# Side-chain swaps in a nanobody designed against a glutaredoxin domain-containing protein

The starting design is a 121-residue nanobody (VHH), modelled with its CDR2 and CDR3 loops against the target, a glutaredoxin domain-containing protein.

Target sequence: MKKVTVYSQPDCPPCTVVKAFLQEYKVEYEEKDIKKDKRARDELINKYQSYSTPTVVIGEEIVTGFDLEKLRKLLNL

Starting nanobody: QVQLVESGGGLVQAGGSLRLSCAASGFTFSGRTNGWYRQAPGKQRELVAAIFDDGTIYYADFVKGRFTISRGNAKNTVYLQMNSLSVEDTAVYYCATTSYWSIRESEFQYWGQGTQVTVSS

Backbone model:
């Protein structure tokens, strides 16, 4: 099973939508709060070249925003 | 009254420089992401640069080190220093702001009316 990581922030409606989607389909994921965790923020920018929350990392693929169709495809849901 | 007002646009020769300013009134830039967008005739609006509340800065690839975004929170102003301008930089430049840590255009909450930048060859 591919590792799923969600980069998020507080008070973020799109982040809430993405997390709810993952929970509905019982996808295990690690959450990283880029407001509280500078290391996570640096990782998001430098490794994944993303300047947005939410960003979902699935193996080596990324999904930015709340693109649920792309999430469904990458997770085979 | 919440308002963003751009200034500093105008006509400039290729290779020249301009400094754009964006002043906020009715709210503060503290804690926000601020961006500069541009739209050339017949093209989609595109992000030029953004500065986040934590000091993170984003530049579009076409900037190529020519532009610098900065923010003076005490003055509630965001700047875009534009050097080595070319004809392709001709556009209306818009200041925008969001409360989110994001550069997604749809998440920007307040927008200025824009300032024209025209680069002549």
């Amino acid at each position: 099973m591919k590792k799923v990581t969600v980069y998020s922030q507080p008070d973020c409606p799109p982040c809430t939508v993405v997390k709810a989607f993952l929970q509905e389909y019982k996808v295990e994921y690690e959450e990283k709060d880029i407001k509280k965790d500078k290391r996570a923020r640096d990782e998001l920018i430098n490794k994944y070249q993303s300047y947005s929350t939410p960003t979902v990392v699935i193996g080596e693929e990324i999904v930015t925003g709340f693109d649920l169709e792309k999430l469904r495809k990458l997770l085979n849901l | 009254q919440v308002q963003l007002v751009e200034s500093g646009g105008g006509l400039v020769q290729a290779g020249g420089s301009l400094r754009l300013s964006c002043a906020a009134s009715g709210f503060t830039f503290s804690g926000r992401t601020n961006g500069w967008y541009r739209q050339a005739p017949g093209k989609q609006r595109e992000l030029v640069a953004a500065i986040f509340d934590d000091g993170t800065i984003y530049y579009a690839d076409f900037v190529k080190g020519r532009f610098t975004i900065s923010r003076g929170n005490a003055k509630n102003t965001v700047y875009l220093q534009m050097n080595s301008l070319s004809v392709e930089d001709t556009a209306v430049y818009y200041c925008a702001t969001t409360s989110y840590w994001s550069i997604r255009e749809s998440e920007f909450q307040y927008w200025g009316q824009g300032t024209q930048v025209t680069v002549s060859s």

Numbering runs sequentially along each chain and follows no antibody scheme. All structures and all effects of sequence changes come from prediction, not measurement.

In CDR3, W101 lies among target I34, K35, R41, L44, I45, Y51 and S52, with backbone hydrogen bonds to Q9 and T53. Nearby, binder Y100 meets target P13, S102 rests on target S52, and I103 pairs backbones with target Y51. From CDR2, F52, T56 and Y58 also contact Y51, while D53 and D54 form salt bridges with target K35 and R41, respectively.

Each mutant is made from the best design so far, the incumbent, and compared with it.

## 1. Position 56

Swapping T to I at position 56 leaves predicted affinity about the same. Threonine touches target I45 and Y51, and isoleucine also reaches R41. The added contact brings no evident benefit here, so threonine stays.

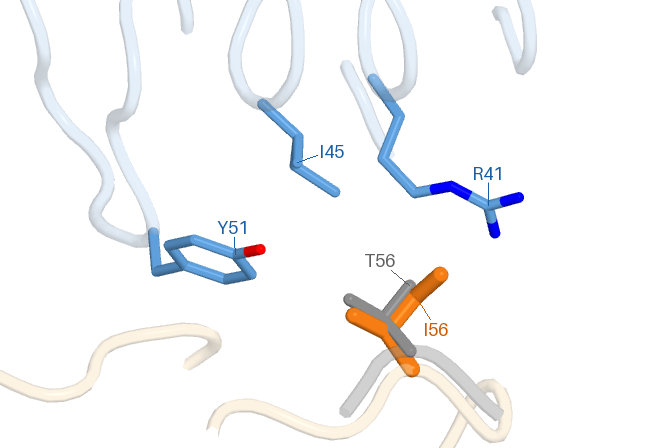
T to I at position 56, with the old side chain gray, the new one orange and target R41, I45 and Y51 blue. Throughout, dashed lines are the polar contacts of just the one model drawn; the description keeps to bonds found in a majority of the models.

## 2. Positions 54, 57 and 102

This mutant combines D to A at position 54, I to R at position 57 and S to R at position 102. Computed binding goes down sharply, and the nanobody cannot be placed reliably. Alanine cannot keep the salt bridge to target R41, and arginine may crowd target S52, but the swaps' effects cannot be separated.

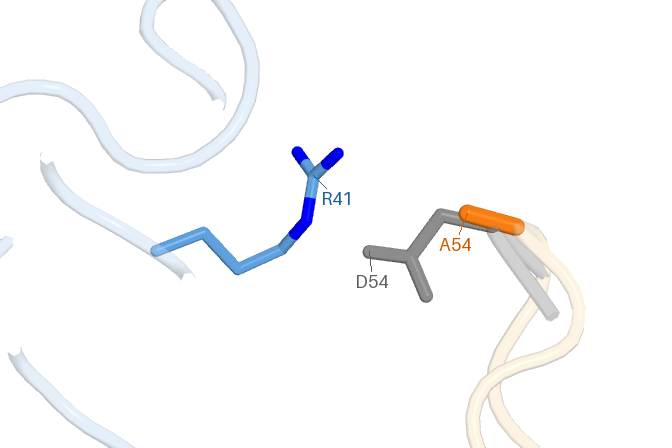
D to A at position 54 beside target R41, with the mutant laid onto the incumbent's pose.

## 3. Position 107

With E to M at position 107, predicted affinity increases. Glutamate only grazes target P14 and T53, whereas methionine settles against P14. A flexible, nonpolar side chain probably suits the proline ring better than a charged one. The mutant becomes the incumbent.

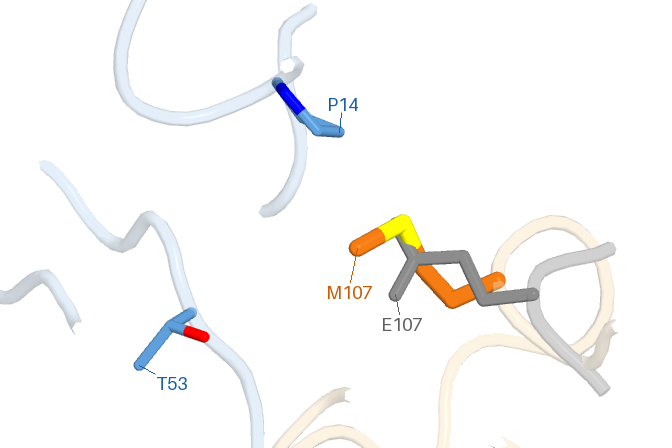
E to M at position 107, near target P14 and T53.

## 4. Positions 53, 58 and 100

Together, D to L at position 53, Y to S at position 58 and Y to L at position 100 come out far behind in the prediction. The old side chains supply the salt bridge to target K35 and aromatic contacts with target Y51, C12 and P13. Any of these could matter, and the mutant yields no dependable structure to inspect.

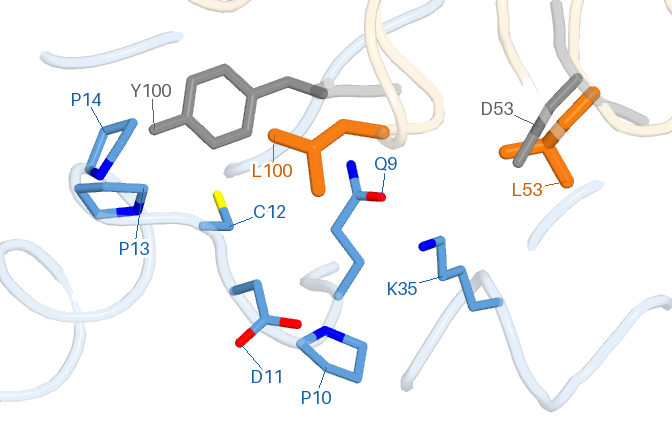
Y to L at position 100 and D to L at position 53, with target Q9 through P14 and K35.

## 5. Position 104

Changing R to N at position 104 makes little difference to computed binding. Arginine lies along target S52, T64 and G65 and hydrogen-bonds to T64, while the shorter asparagine bonds to S52. The positive charge therefore seems dispensable, although the incumbent stands.

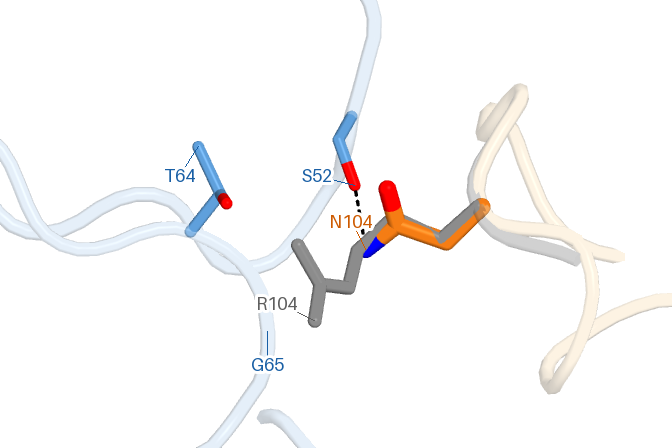
R to N at position 104, beside target S52, T64 and G65.

## 6. Positions 54, 100 and 102

The swaps are D to E at position 54, Y to D at position 100 and S to W at position 102. Predicted affinity decreases greatly, and the docking becomes uncertain. Possible causes include a charge beside target C12 and P13, a bulky ring at target S52, and altered salt-bridge geometry at target R41.

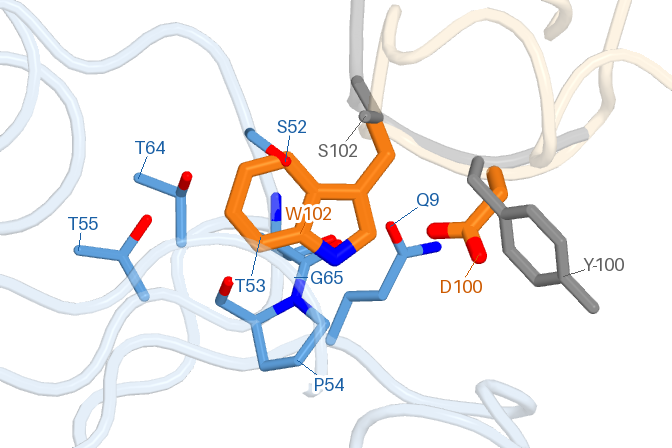
S to W at position 102 and Y to D at position 100, overlaid on the incumbent's pose near target Q9, S52, T53 and T64.

## 7. Position 103

A mutant with I to V at position 103 comes out level in the prediction and is not adopted. Both residues touch target Y51 and share a backbone hydrogen bond with it, so isoleucine's extra carbon appears to add little.

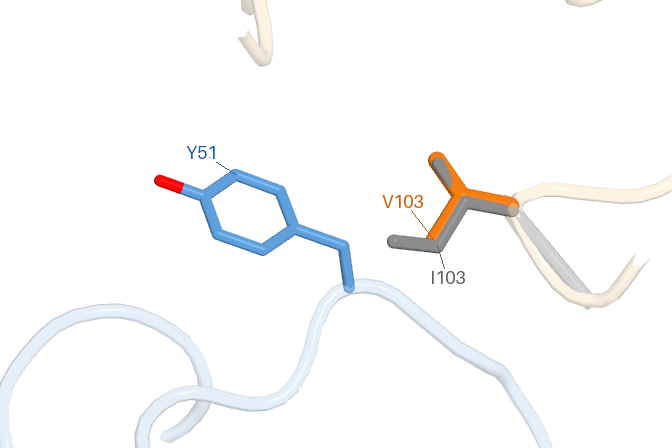
I to V at position 103, against target Y51.

## 8. Position 104

After a swap of R to L at position 104, computed binding goes up. Leucine retains contact with target S52 and T64, giving up G65 and the hydrogen bond to T64. Since asparagine merely matches arginine, this spot may prefer nonpolar packing, which avoids the cost of stripping water from a polar group. L104 joins M107 in the incumbent.

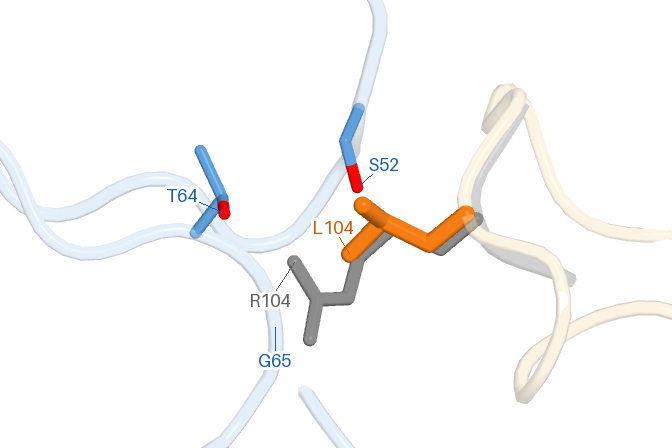
R to L at position 104, beside target S52, T64 and G65.

## 9. Positions 53, 56 and 57

This mutant carries D to Y at position 53, T to I at position 56 and I to L at position 57, and it comes out ahead in the prediction. Y53 trades the salt bridge with target K35 for packing against that lysine and a hydrogen bond to target Q9. Residue 56 shifts from target Y51 to R41, and L57 makes no consistent contact.

Binder S99 and Y100 also engage Q9, while W101 leaves K35. The new network around Q9 plausibly helps, but no swap can be credited alone. All three are carried forward.

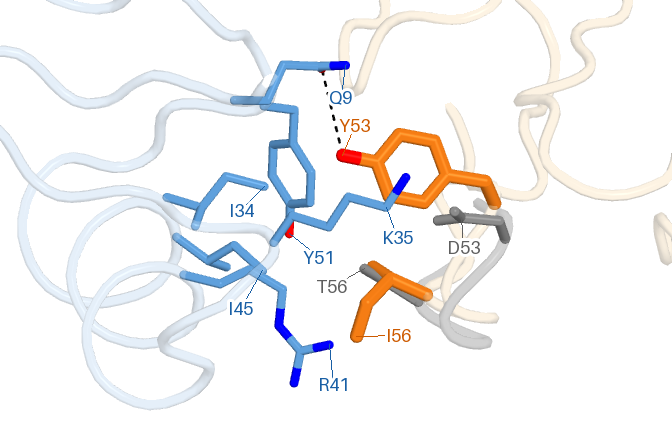
T to I at position 56 and D to Y at position 53, with target Q9, K35, R41 and Y51.

## 10. Position 101

With W to F at position 101, predicted affinity decreases steeply. Phenylalanine keeps the backbone hydrogen bonds and much the same neighbors, although binder Y53 loses its bond to target Q9. The contacts hardly explain so large a drop; the smaller ring may fill the site less completely.

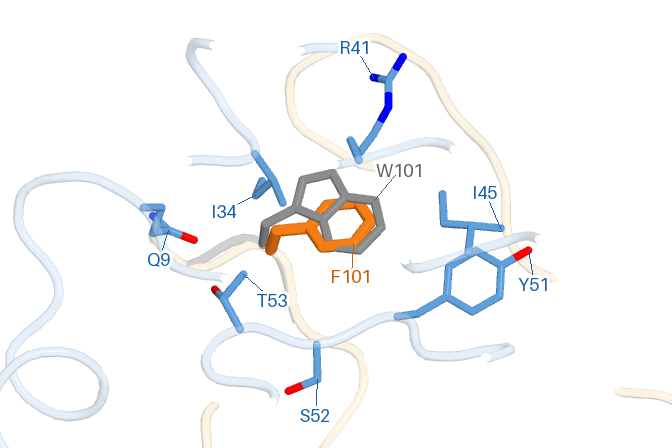
W to F at position 101, among target I34, R41, I45 and Y51.

## 11. Positions 53, 56 and 107

Combining Y to D at position 53, I to T at position 56 and M to A at position 107 sends computed binding far down. The salt bridge to target K35 returns, but binder residues 53, 99 and 100 let go of target Q9. Alanine also lacks methionine's contacts with target P14 and F66. Losses in both regions may contribute.

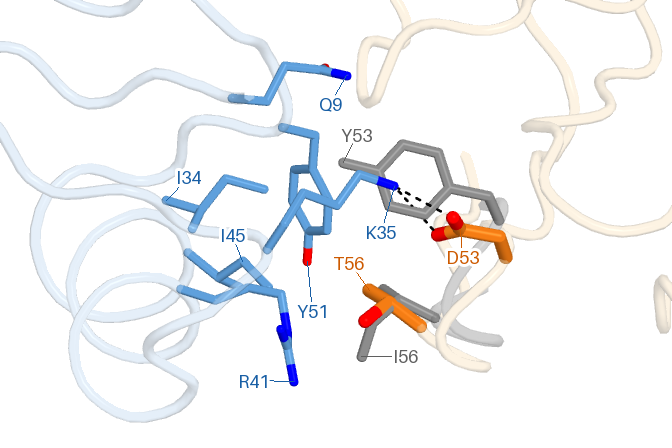
I to T at position 56 and Y to D at position 53, with target Q9, K35, R41 and Y51.

## 12. Position 101

Swapping W to L at position 101 puts the mutant far behind in the prediction, with no trustworthy placement on the target. Taken with the phenylalanine result, this suggests that the site lined by target I34, R41, I45 and Y51 needs tryptophan's size and shape as well as hydrophobicity.

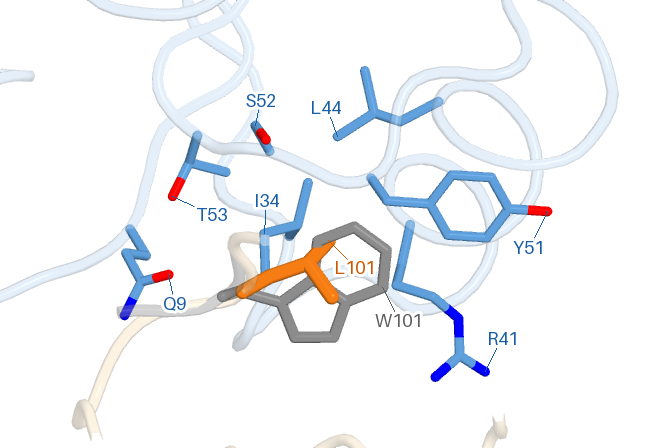
W to L at position 101, among target I34, R41, L44 and Y51.

## 13. Position 56

On its own, I to T at position 56 decreases predicted affinity. Threonine loses the contact with target R41 and only brushes I45 and Y51. The two residues are about equal in mutant 1, so isoleucine's value apparently depends on its surroundings, possibly including binder Y53.

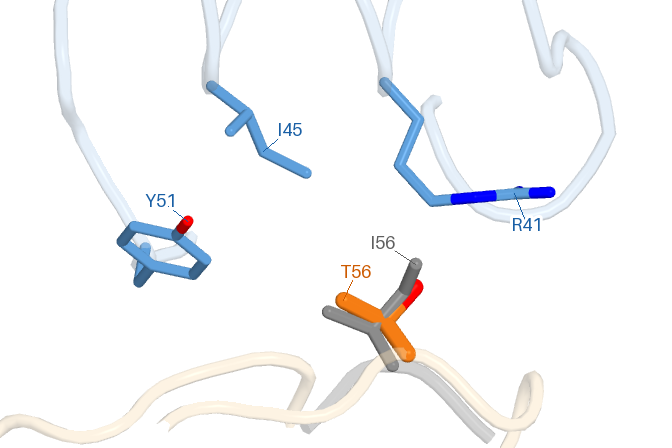
I to T at position 56, near target R41, I45 and Y51.

## 14. Positions 56, 101 and 104

Here I to T at position 56 accompanies W to F at position 101 and L to S at position 104. Computed binding goes down heavily. T56 and S104 scarcely reach the target, and binder Y53 and S99 lose their hydrogen bonds to target Q9. F101 alone causes a large drop, so the cost of serine remains unknown.

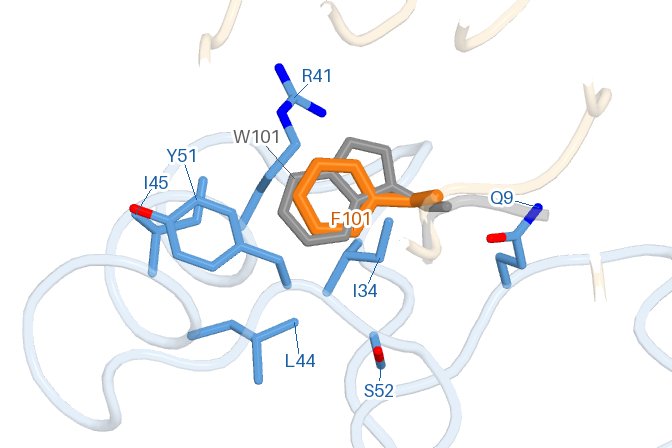
W to F at position 101, with target I34, R41, L44, I45 and Y51.

## 15. Position 53

The mutant with Y to Q at position 53 comes out behind in the prediction. Glutamine only skims target K35 and makes no bond to target Q9, which also loses binder S99 and Y100. A flexible polar side chain seems a poor substitute for the rigid ring.

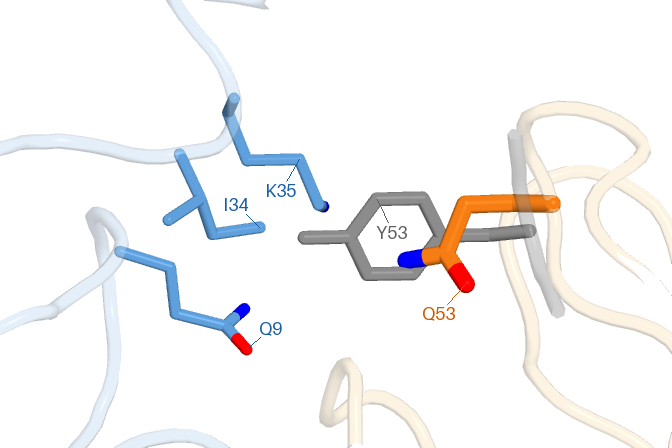
Y to Q at position 53, near target Q9, I34 and K35.

## 16. Position 102

Changing S to K at position 102 greatly decreases predicted affinity and leaves the complex poorly defined. Serine sits against target S52 and hydrogen-bonds to it. Lysine is probably too long, or its charge unwelcome, consistent with the combined mutants that place arginine or tryptophan here.

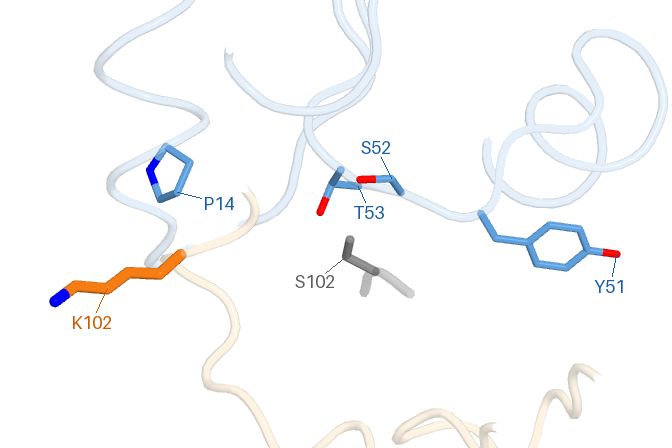
S to K at position 102, laid onto the incumbent's pose beside target P14, Y51, S52 and T53.

## 17. Position 53

With Y to F at position 53, computed binding goes down. The ring still rests on target K35, but without its hydroxyl it cannot bond to target Q9. Binder I56 also parts from target R41, and M107 from target F66. Tyrosine's hydroxyl thus appears to matter alongside its ring.

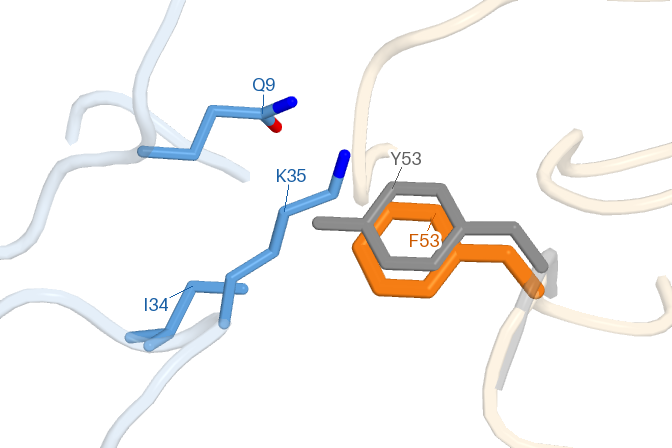
Y to F at position 53, near target Q9, I34 and K35.

## 18. Position 102

A swap of S to V at position 102 comes out behind in the prediction, though by less than lysine. Valine touches target S52 without the hydrogen bond. Elsewhere, binder M107 loses target F66, while I56 gains target Y51 and W101 adds packing on target T53. The position seems to reward both smallness and a hydroxyl.

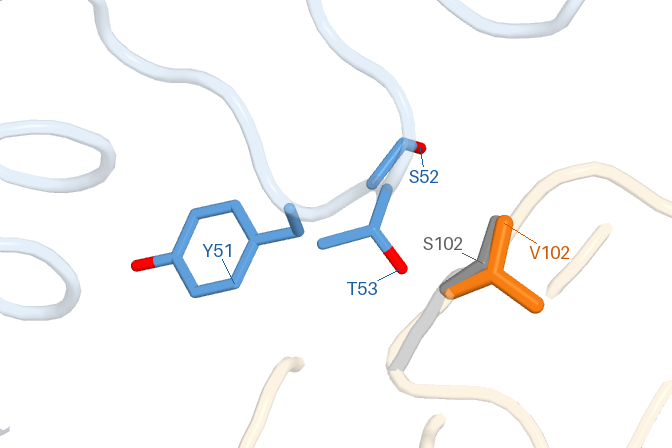
S to V at position 102, beside target Y51, S52 and T53.

## The final design

Mutant 9 is the overall best and comes out far ahead of the start in the prediction, with a confidently modelled interface. It carries D to Y at position 53, T to I at position 56, I to L at position 57, R to L at position 104 and E to M at position 107.

Final nanobody: QVQLVESGGGLVQAGGSLRLSCAASGFTFSGRTNGWYRQAPGKQRELVAAIFYDGILYYADFVKGRFTISRGNAKNTVYLQMNSLSVEDTAVYYCATTSYWSILESMFQYWGQGTQVTVSS

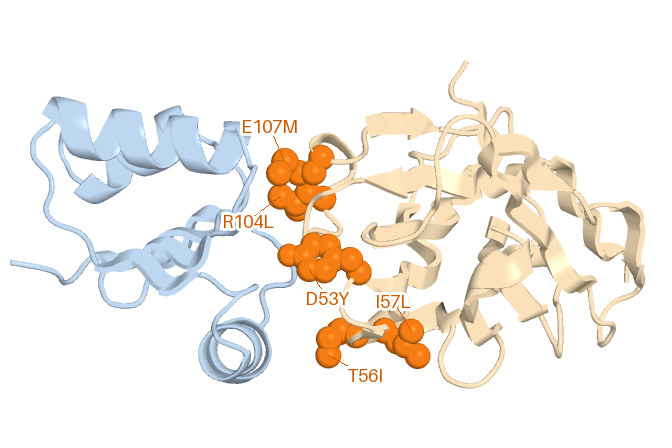
The final complex, with the target pale blue, the binder pale orange and side chains that differ from the start as orange spheres.

## What this target wants from a binder

The predictions favor an interface centered on tryptophan at binder position 101, with backbone hydrogen bonds tying CDR3 to target Q9, Y51 and T53. Beside it, they prefer a small, hydrogen-bonding serine at 102 and accept isoleucine or valine at 103. Nonpolar side chains do best at 104, with leucine against target S52 and T64, and at 107, with methionine against target P14 and F66.

In CDR2, they favor tyrosine at 53, spanning target K35 and Q9, and in that setting isoleucine at 56. Binder D54, Y58 and Y100 are prudent to keep, although they are changed only in combinations. F52 is untested, and L57 has no demonstrated role. The swaps to avoid are a smaller residue at 101, a larger or positively charged one at 102, and any that removes the ring or hydroxyl at 53.